Replacements in a nanobody designed against Pleckstrin homology domain-containing family J member 1

Target, Pleckstrin homology domain-containing family J member 1 from Parasitengona: MKLNEREISDFSTGAGDKEGKIYHKTCTHGSFNHSFKERWFKLKGNLLFYYKVNEYGGINSKEPIGFYLLEDFSIQFENDASFLFAFSITFDTEPDKKHIFGCRNQQNCDEWISILQVASYQKLKSDLFDLQLKIIEKTGSNPLLGTMFFTN

Starting nanobody, numbered sequentially rather than by an antibody scheme: QVQLVESGGGLVQAGGSLRLSCAASGFIDGIVHDAWYRQAPGKEREWVAAIRKKGGSTRYADSVKGRFTISRDNAKNTVYLQMNSLKPEDTAVYYCNVRVRIRGVISYDYWGQGTQVTVSA

In silico complex, binder last:
């Protein structure tokens, strides 16, 4: 799916599949000055938007700082000195850069990890393929015959 | 469960070359990238190079760029580090690392035991 900057901004303004405050930092080898910053994160589809939290604890939903495309990424459980409950995201294109998220408690951590797992585009493609196989098994035909997903 | 076996370390004079190998075995289907790290005496472990399994793109630390080349033989599940124009500052224990994705996007890191590289002046 290709979106221009305006379309991405418009997409970011609606309610997310999950959203809320979480602490975030980026760790890379050779970078030692990063610290956790509290951000508002909003997951919509496979886009993870992040927003500045103002001094009143609110956000401007029309002005995300940026977003991450949740494609070809890994999640790890983390032990961090600042947070008892943490996880990280690493994108395959930047294997030396780790995005660490500090959670308030185990439930908060588990909830984010769970929904991020199903947002994976790789997971969605796999689920579609499995569903196609079940339809063929039940009906003897593929309703999506000729779809590039089916040919590899 | 992935097992990593490094080899190819040794003693070499400055300006020389060495080729490190890291053979991966066990449940290797989920490997998403391979990397080399090194640790000199009294220093923290540092990243050296990485290669992405999908597409084979490579990244290097600035200190080794232009001198070291990481490559992968997918058939043998072996990653290599070709180290040219070695300097005494490259003296370290070199560790192989792989990241393995096992449940959708959940992943773990695995490490080898390390191989010593010593570069004499």

All structures and binding outcomes here were predicted by computation, and none was measured.

1. The first step made the replacement R103I in the binder's CDR3 loop, where the arginine only grazed the target's Q117. With R103I, the binder was predicted to bind about as well as before. Isoleucine stayed just as peripheral, which probably explains why removing the charge mattered so little. The starting nanobody remained the working design.

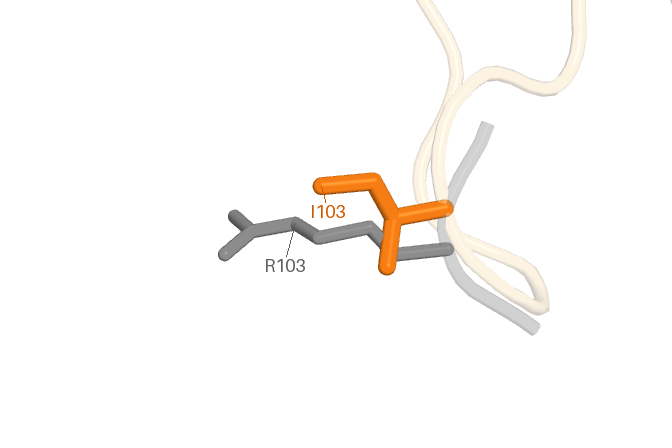
Close-up of R103I, with the old side chain gray and the new one orange; target residues, blue in other close-ups, are too distant to be drawn. In every panel, a dashed line is a polar contact in that particular model; only those that persist from model to model count as bonds in the text.

2. R101N replaced a CDR3 arginine that hydrogen-bonded to the target's S74 and F73 backbone and formed a salt bridge with its D92. The modelled variant looked like neither a better nor a worse binder than the working design and was not kept. Asparagine retained only the bond to S74, suggesting that arginine's other contacts brought little net benefit.

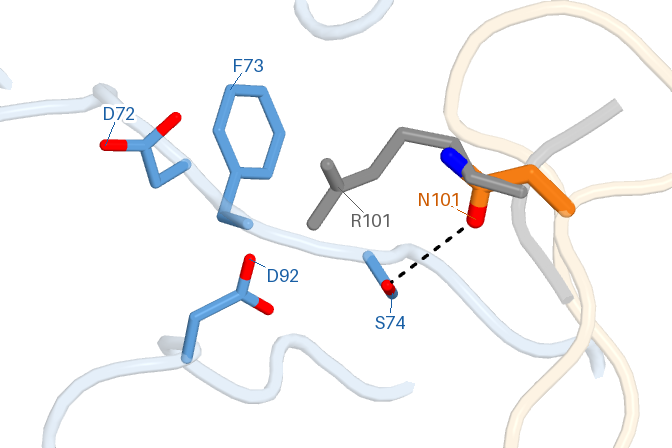
R101N beside target residues D72, F73, S74 and D92.

3. R99K, S107G and D109N came together in CDR3. R99 had touched and hydrogen-bonded to the target's T90, near the like charge of its K98; S107 had bonded to the target's I75 backbone and Q76, and D109 also to Q76. Introduced into the working design, the set produced a large predicted loss in binding and was dropped. No reliable complex emerged. Glycine may have loosened the backbone pairing, but the effects could not be separated.

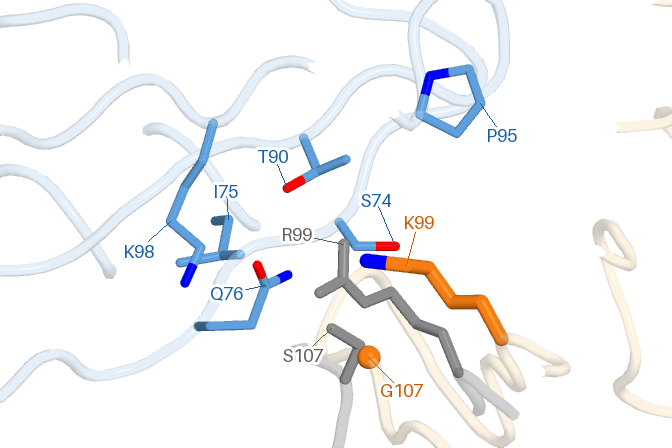
R99K and S107G with target residues I75, Q76, T90 and K98.

4. A50K, R101K and I106N altered a CDR2 alanine resting on the target's P95, the arginine bound to its F73, S74 and D92, and a CDR3 isoleucine lying against its I75, F77 and Q117. As for this combination, the binder ended up far worse in the prediction, and it was discarded. It could not be placed with confidence. Putting polar groups against nonpolar surface at 50 or 106 was a plausible cause.

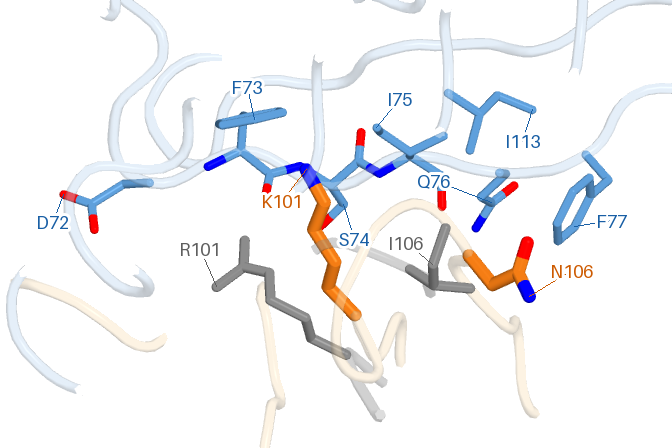
I106N and R101K, laid onto the earlier design's pose, with target residues F73, S74, I75 and F77.

5. V105Y enlarged a CDR3 valine that touched the target's F73, I75 and Q117 and paired with the I75 backbone. The variant looked about equal to the working design in predicted binding, so valine stayed. Tyrosine preserved all these contacts, and the binder's E44 newly met the target's F32. Position 105 apparently had room for a ring without profiting from it.

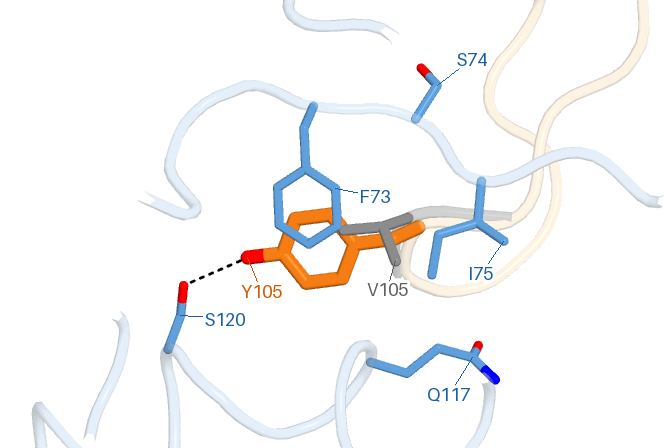
V105Y among target residues F73, I75, Q117 and S120.

6. I106Y put the same ring next door, where isoleucine had nestled against the target's I75, F77 and Q117. In the working design, this replacement produced a large computed loss in binding and was rejected. The model offered no dependable arrangement to inspect, but tyrosine was probably too bulky, or its hydroxyl too polar, for this largely hydrophobic patch.

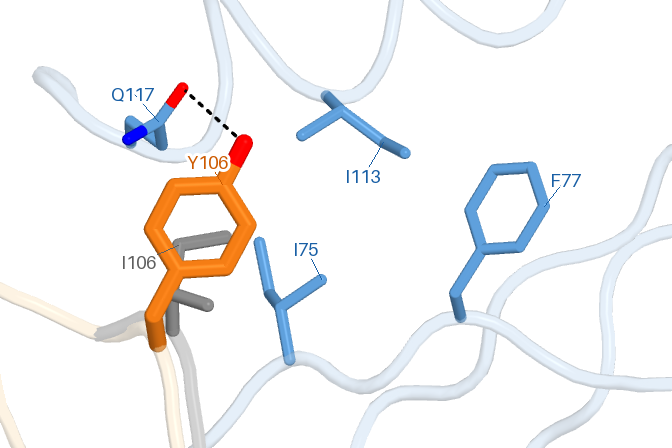
I106Y with target residues I75, F77, I113 and Q117.

7. Y108F removed the hydroxyl from a CDR3 tyrosine that only brushed the target's Q76 and F77. The binder ended up with about the same predicted binding, and tyrosine was retained. Phenylalanine made only a glancing contact with Q76, so the hydroxyl seemed to have contributed little.

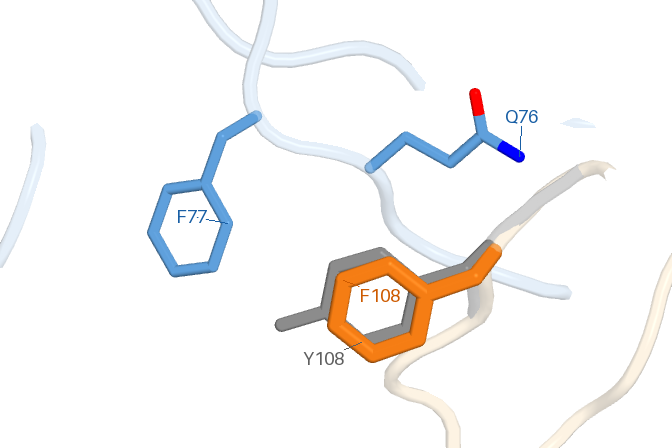
Y108F near target residues Q76 and F77.

8. A50F, R99N and R101K changed the residues meeting, respectively, the target's P95, its T90, and its F73, S74 and D92. The variant looked neither stronger nor weaker in the model and was not adopted. F50 still lay on P95, and K101 kept the F73 bond and D92 salt bridge, while N99 scarcely reached the target's S74 and Q76. The binder's W47, R52 and S107 lost interactions with the target's D96, D72 and Q76, respectively. Gains and losses may have cancelled.

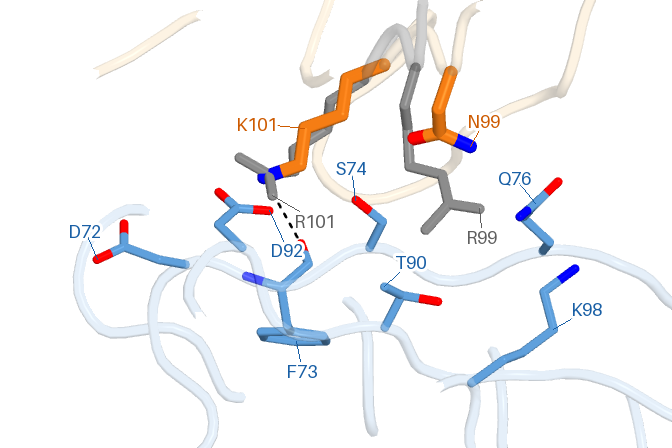
R101K and R99N with target residues F73, S74, Q76, T90 and D92.

9. S107D placed an acid where serine had hydrogen-bonded to the target's I75 backbone and Q76. Introduced into the working design, it produced a steep fall in predicted binding and was abandoned. No trustworthy complex was obtained. A carboxylate is costly to strip of water, and it may have fitted poorly so close to the paired backbones.

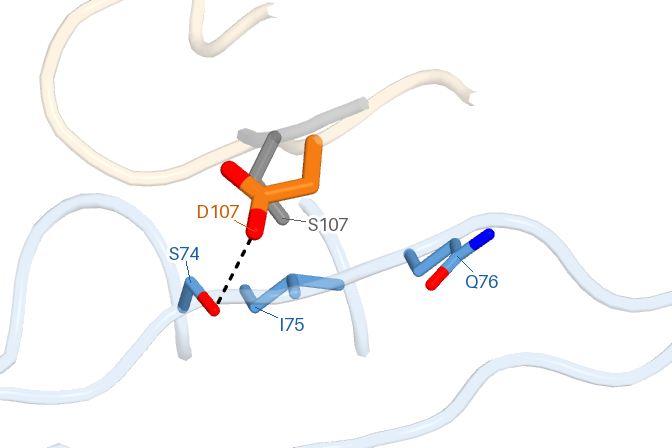
S107D beside target residues S74, I75 and Q76.

10. A50F, Y108L and D109S replaced the alanine on the target's P95, the tyrosine skimming its Q76 and F77, and the aspartate bonded to its Q76. As for this set, the binder was predicted to bind far worse, and nothing was carried forward. Its position on the target was uncertain. Since A50F had been tolerated in step 8, suspicion fell more on the CDR3 replacements, although neither was tested alone.

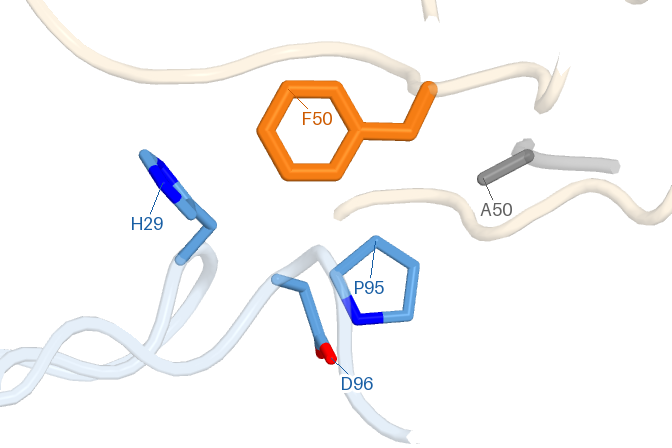
A50F with target residues H29, P95 and D96.

11. R59H, R99L and V105I were combined. R59 in CDR2 had touched the target's P95 and formed a salt bridge with its D96, R99 had bonded to its T90, and V105 had met its F73, I75 and Q117. The modelled variant looked like a much worse binder and was set aside. It found no convincing placement. Losing the arginines' polar contacts was a possible reason, but no single replacement could be blamed.

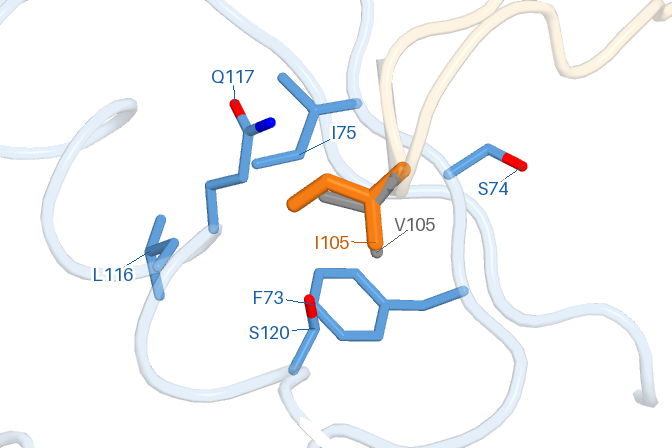
V105I among target residues F73, I75, L116 and Q117.

12. R101K was made alone, at the arginine that bonded to the target's F73 backbone and S74 and paired with its D92. It produced a predicted gain in binding, and this variant became the working design. Lysine kept the F73 bond and lay against S74, with no salt bridge in this model. The contacts did not explain the gain, though the slimmer side chain may have fitted more easily.

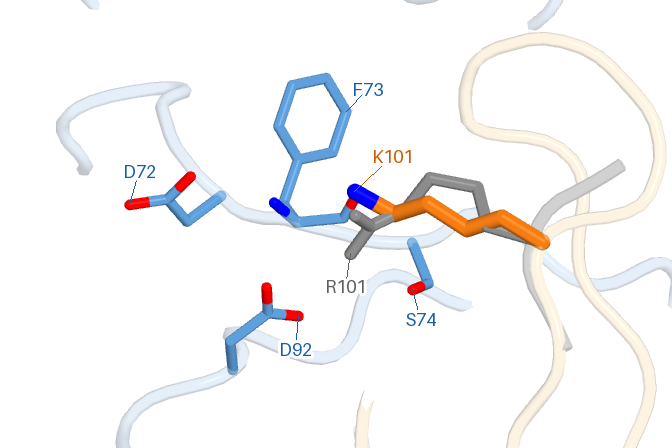
R101K beside target residues D72, F73, S74 and D92.

13. R52T, V105P and S107A came next. R52 in CDR2 had formed a salt bridge with the target's D72 and touched its D92; V105 and S107 had both paired with the target's I75 backbone, the serine also bonding to Q76. The binder ended up binding better in the prediction, and all three joined the working design. T52 met the target's P95, P105 kept valine's contacts, and A107 kept only the backbone pairing. The binder's R99 gained contact with the target's Q76, and Y108 with F77, while Y37, W47 and A50 lost their respective contacts with H29, D96 and P95. Proline may have stiffened the loop in its bound shape, but its contribution was not isolated.

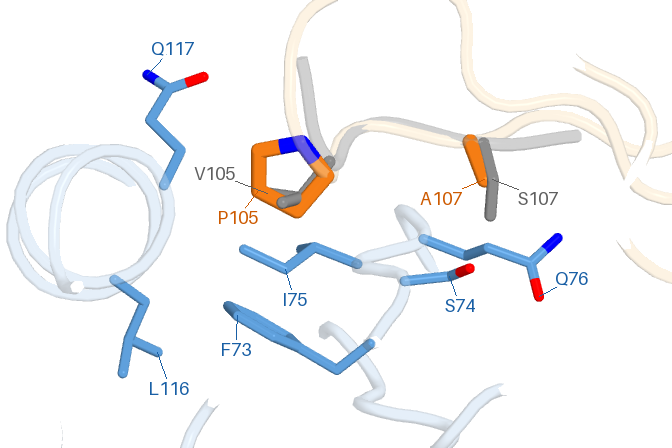
V105P and S107A with target residues F73, I75, Q76 and Q117.

14. T52I replaced the new threonine, which sat against the target's P95. The variant looked no better and no worse in predicted binding, so threonine stayed. Isoleucine touched the target's T93 instead. The binder's W47 regained the target's D96, but R99 sat less closely against Q76 and T90, and Y108 against F77, in what seemed an even trade.

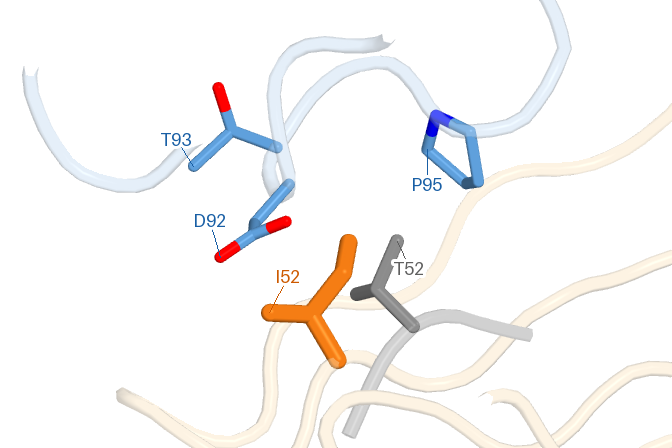
T52I near target residues D92, T93 and P95.

15. V32I, I106V and Y108T changed a CDR1 valine that hardly reached the target's S74 and D92, the isoleucine on its I75 and Q117, and the tyrosine on its F77. Together they produced a computed loss in binding and were not kept. I32 now touched D92, and the binder's W47, A50 and R99 gained interactions with the target's D96, P95 and T90, respectively. However, V106 lost I75 and T108 lost F77, and this thinner hydrophobic contact probably outweighed the gains.

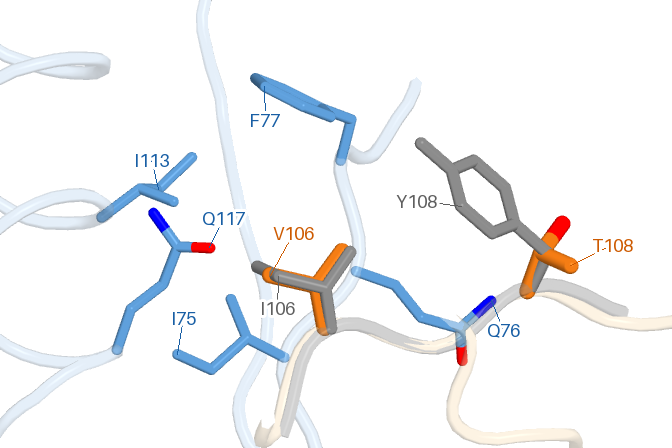
I106V and Y108T with target residues I75, Q76, F77 and Q117.

16. I106V, A107K and D109N altered the isoleucine against the target's I75 and Q117, the alanine paired with its I75 backbone, and the aspartate bonded to its Q76. As for these replacements, predicted binding ended up far weaker, and the working design stood. No binding arrangement could be trusted. A long, charged lysine at 107 may have disrupted the pairing, though either companion could have contributed.

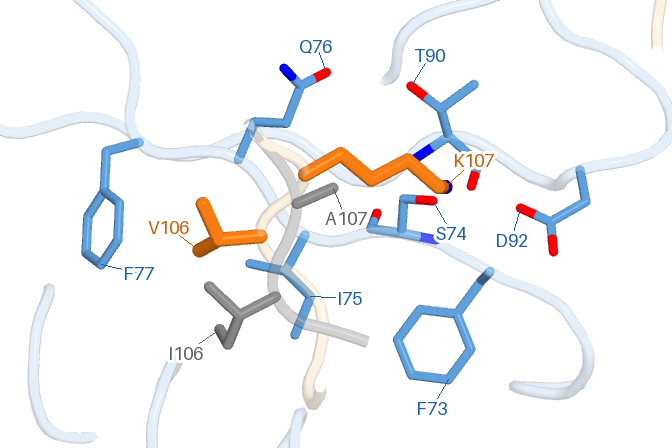
I106V and A107K, laid onto the earlier design's pose, with target residues S74, I75, Q76 and F77.

17. H33W and D34T in CDR1 were combined with Y108R. H33 had rested on the target's P95, D34 had no consistent partner, and Y108 had touched the target's F77. The modelled variant looked like a better binder and became the working design. W33 spread over the target's T90, D92 and P95, while T34 made no stable contact and R108 only skimmed Q76. The binder's Y37, W47 and A50 recovered the contacts lost in step 13, although R99 no longer pressed against T90. Tryptophan's broad ring offered a plausible explanation, but it was never tested alone.

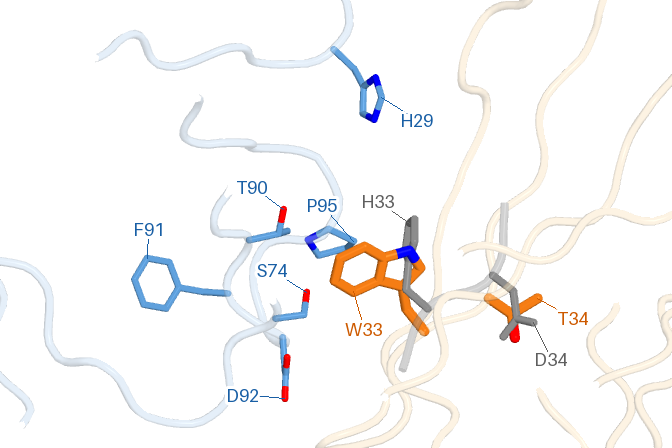
H33W and D34T with target residues H29, T90, D92 and P95.

The best design overall came from step 17 and carried H33W, D34T, R52T, R101K, V105P, S107A and Y108R. It was predicted to bind far better than the starting nanobody, with a confidently modelled interface.

Final sequence: QVQLVESGGGLVQAGGSLRLSCAASGFIDGIVWTAWYRQAPGKEREWVAAITKKGGSTRYADSVKGRFTISRDNAKNTVYLQMNSLKPEDTAVYYCNVRVKIRGPIARDYWGQGTQVTVSA

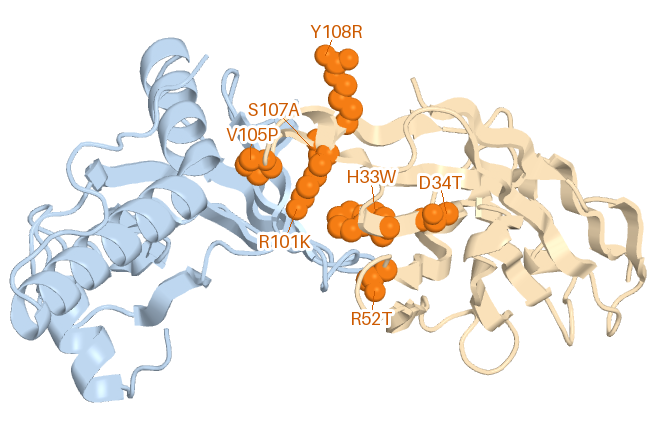
The whole final complex, with the target pale blue, the binder pale orange and the side chains that differ from the start shown as orange spheres.

Against this target, the predictions favored a CDR3 whose backbone paired with the target's strand at I75 through binder positions 105 and 107. Position 105 accepted valine, tyrosine or proline against the target's F73, I75 and Q117. Position 106 did best with isoleucine, and 107 with a small, neutral serine or alanine. At 101, lysine reaching the target's F73 backbone was preferred, the only gain traced to a single replacement. The binder's R99 and D109 added hydrogen bonds around the target's Q76.

The favored design also covered the target's loop from D92 to D96, using a broad aromatic ring at binder position 33, compact side chains at 32, 50 and 52, and framework W47, which joined Y37 against the target's H29. The binder's positively charged K54 and R59 paired with the target's D72 and D96, respectively.

The predictions argued most directly against tyrosine at 106 and aspartate at 107. Shrinking I106, putting glycine or lysine at 107, and replacing R59 or D109 appeared only in combinations that lost predicted binding, so those cautions were less certain. Single replacements at the edge of the interface, at 103 and 108, made little predicted difference.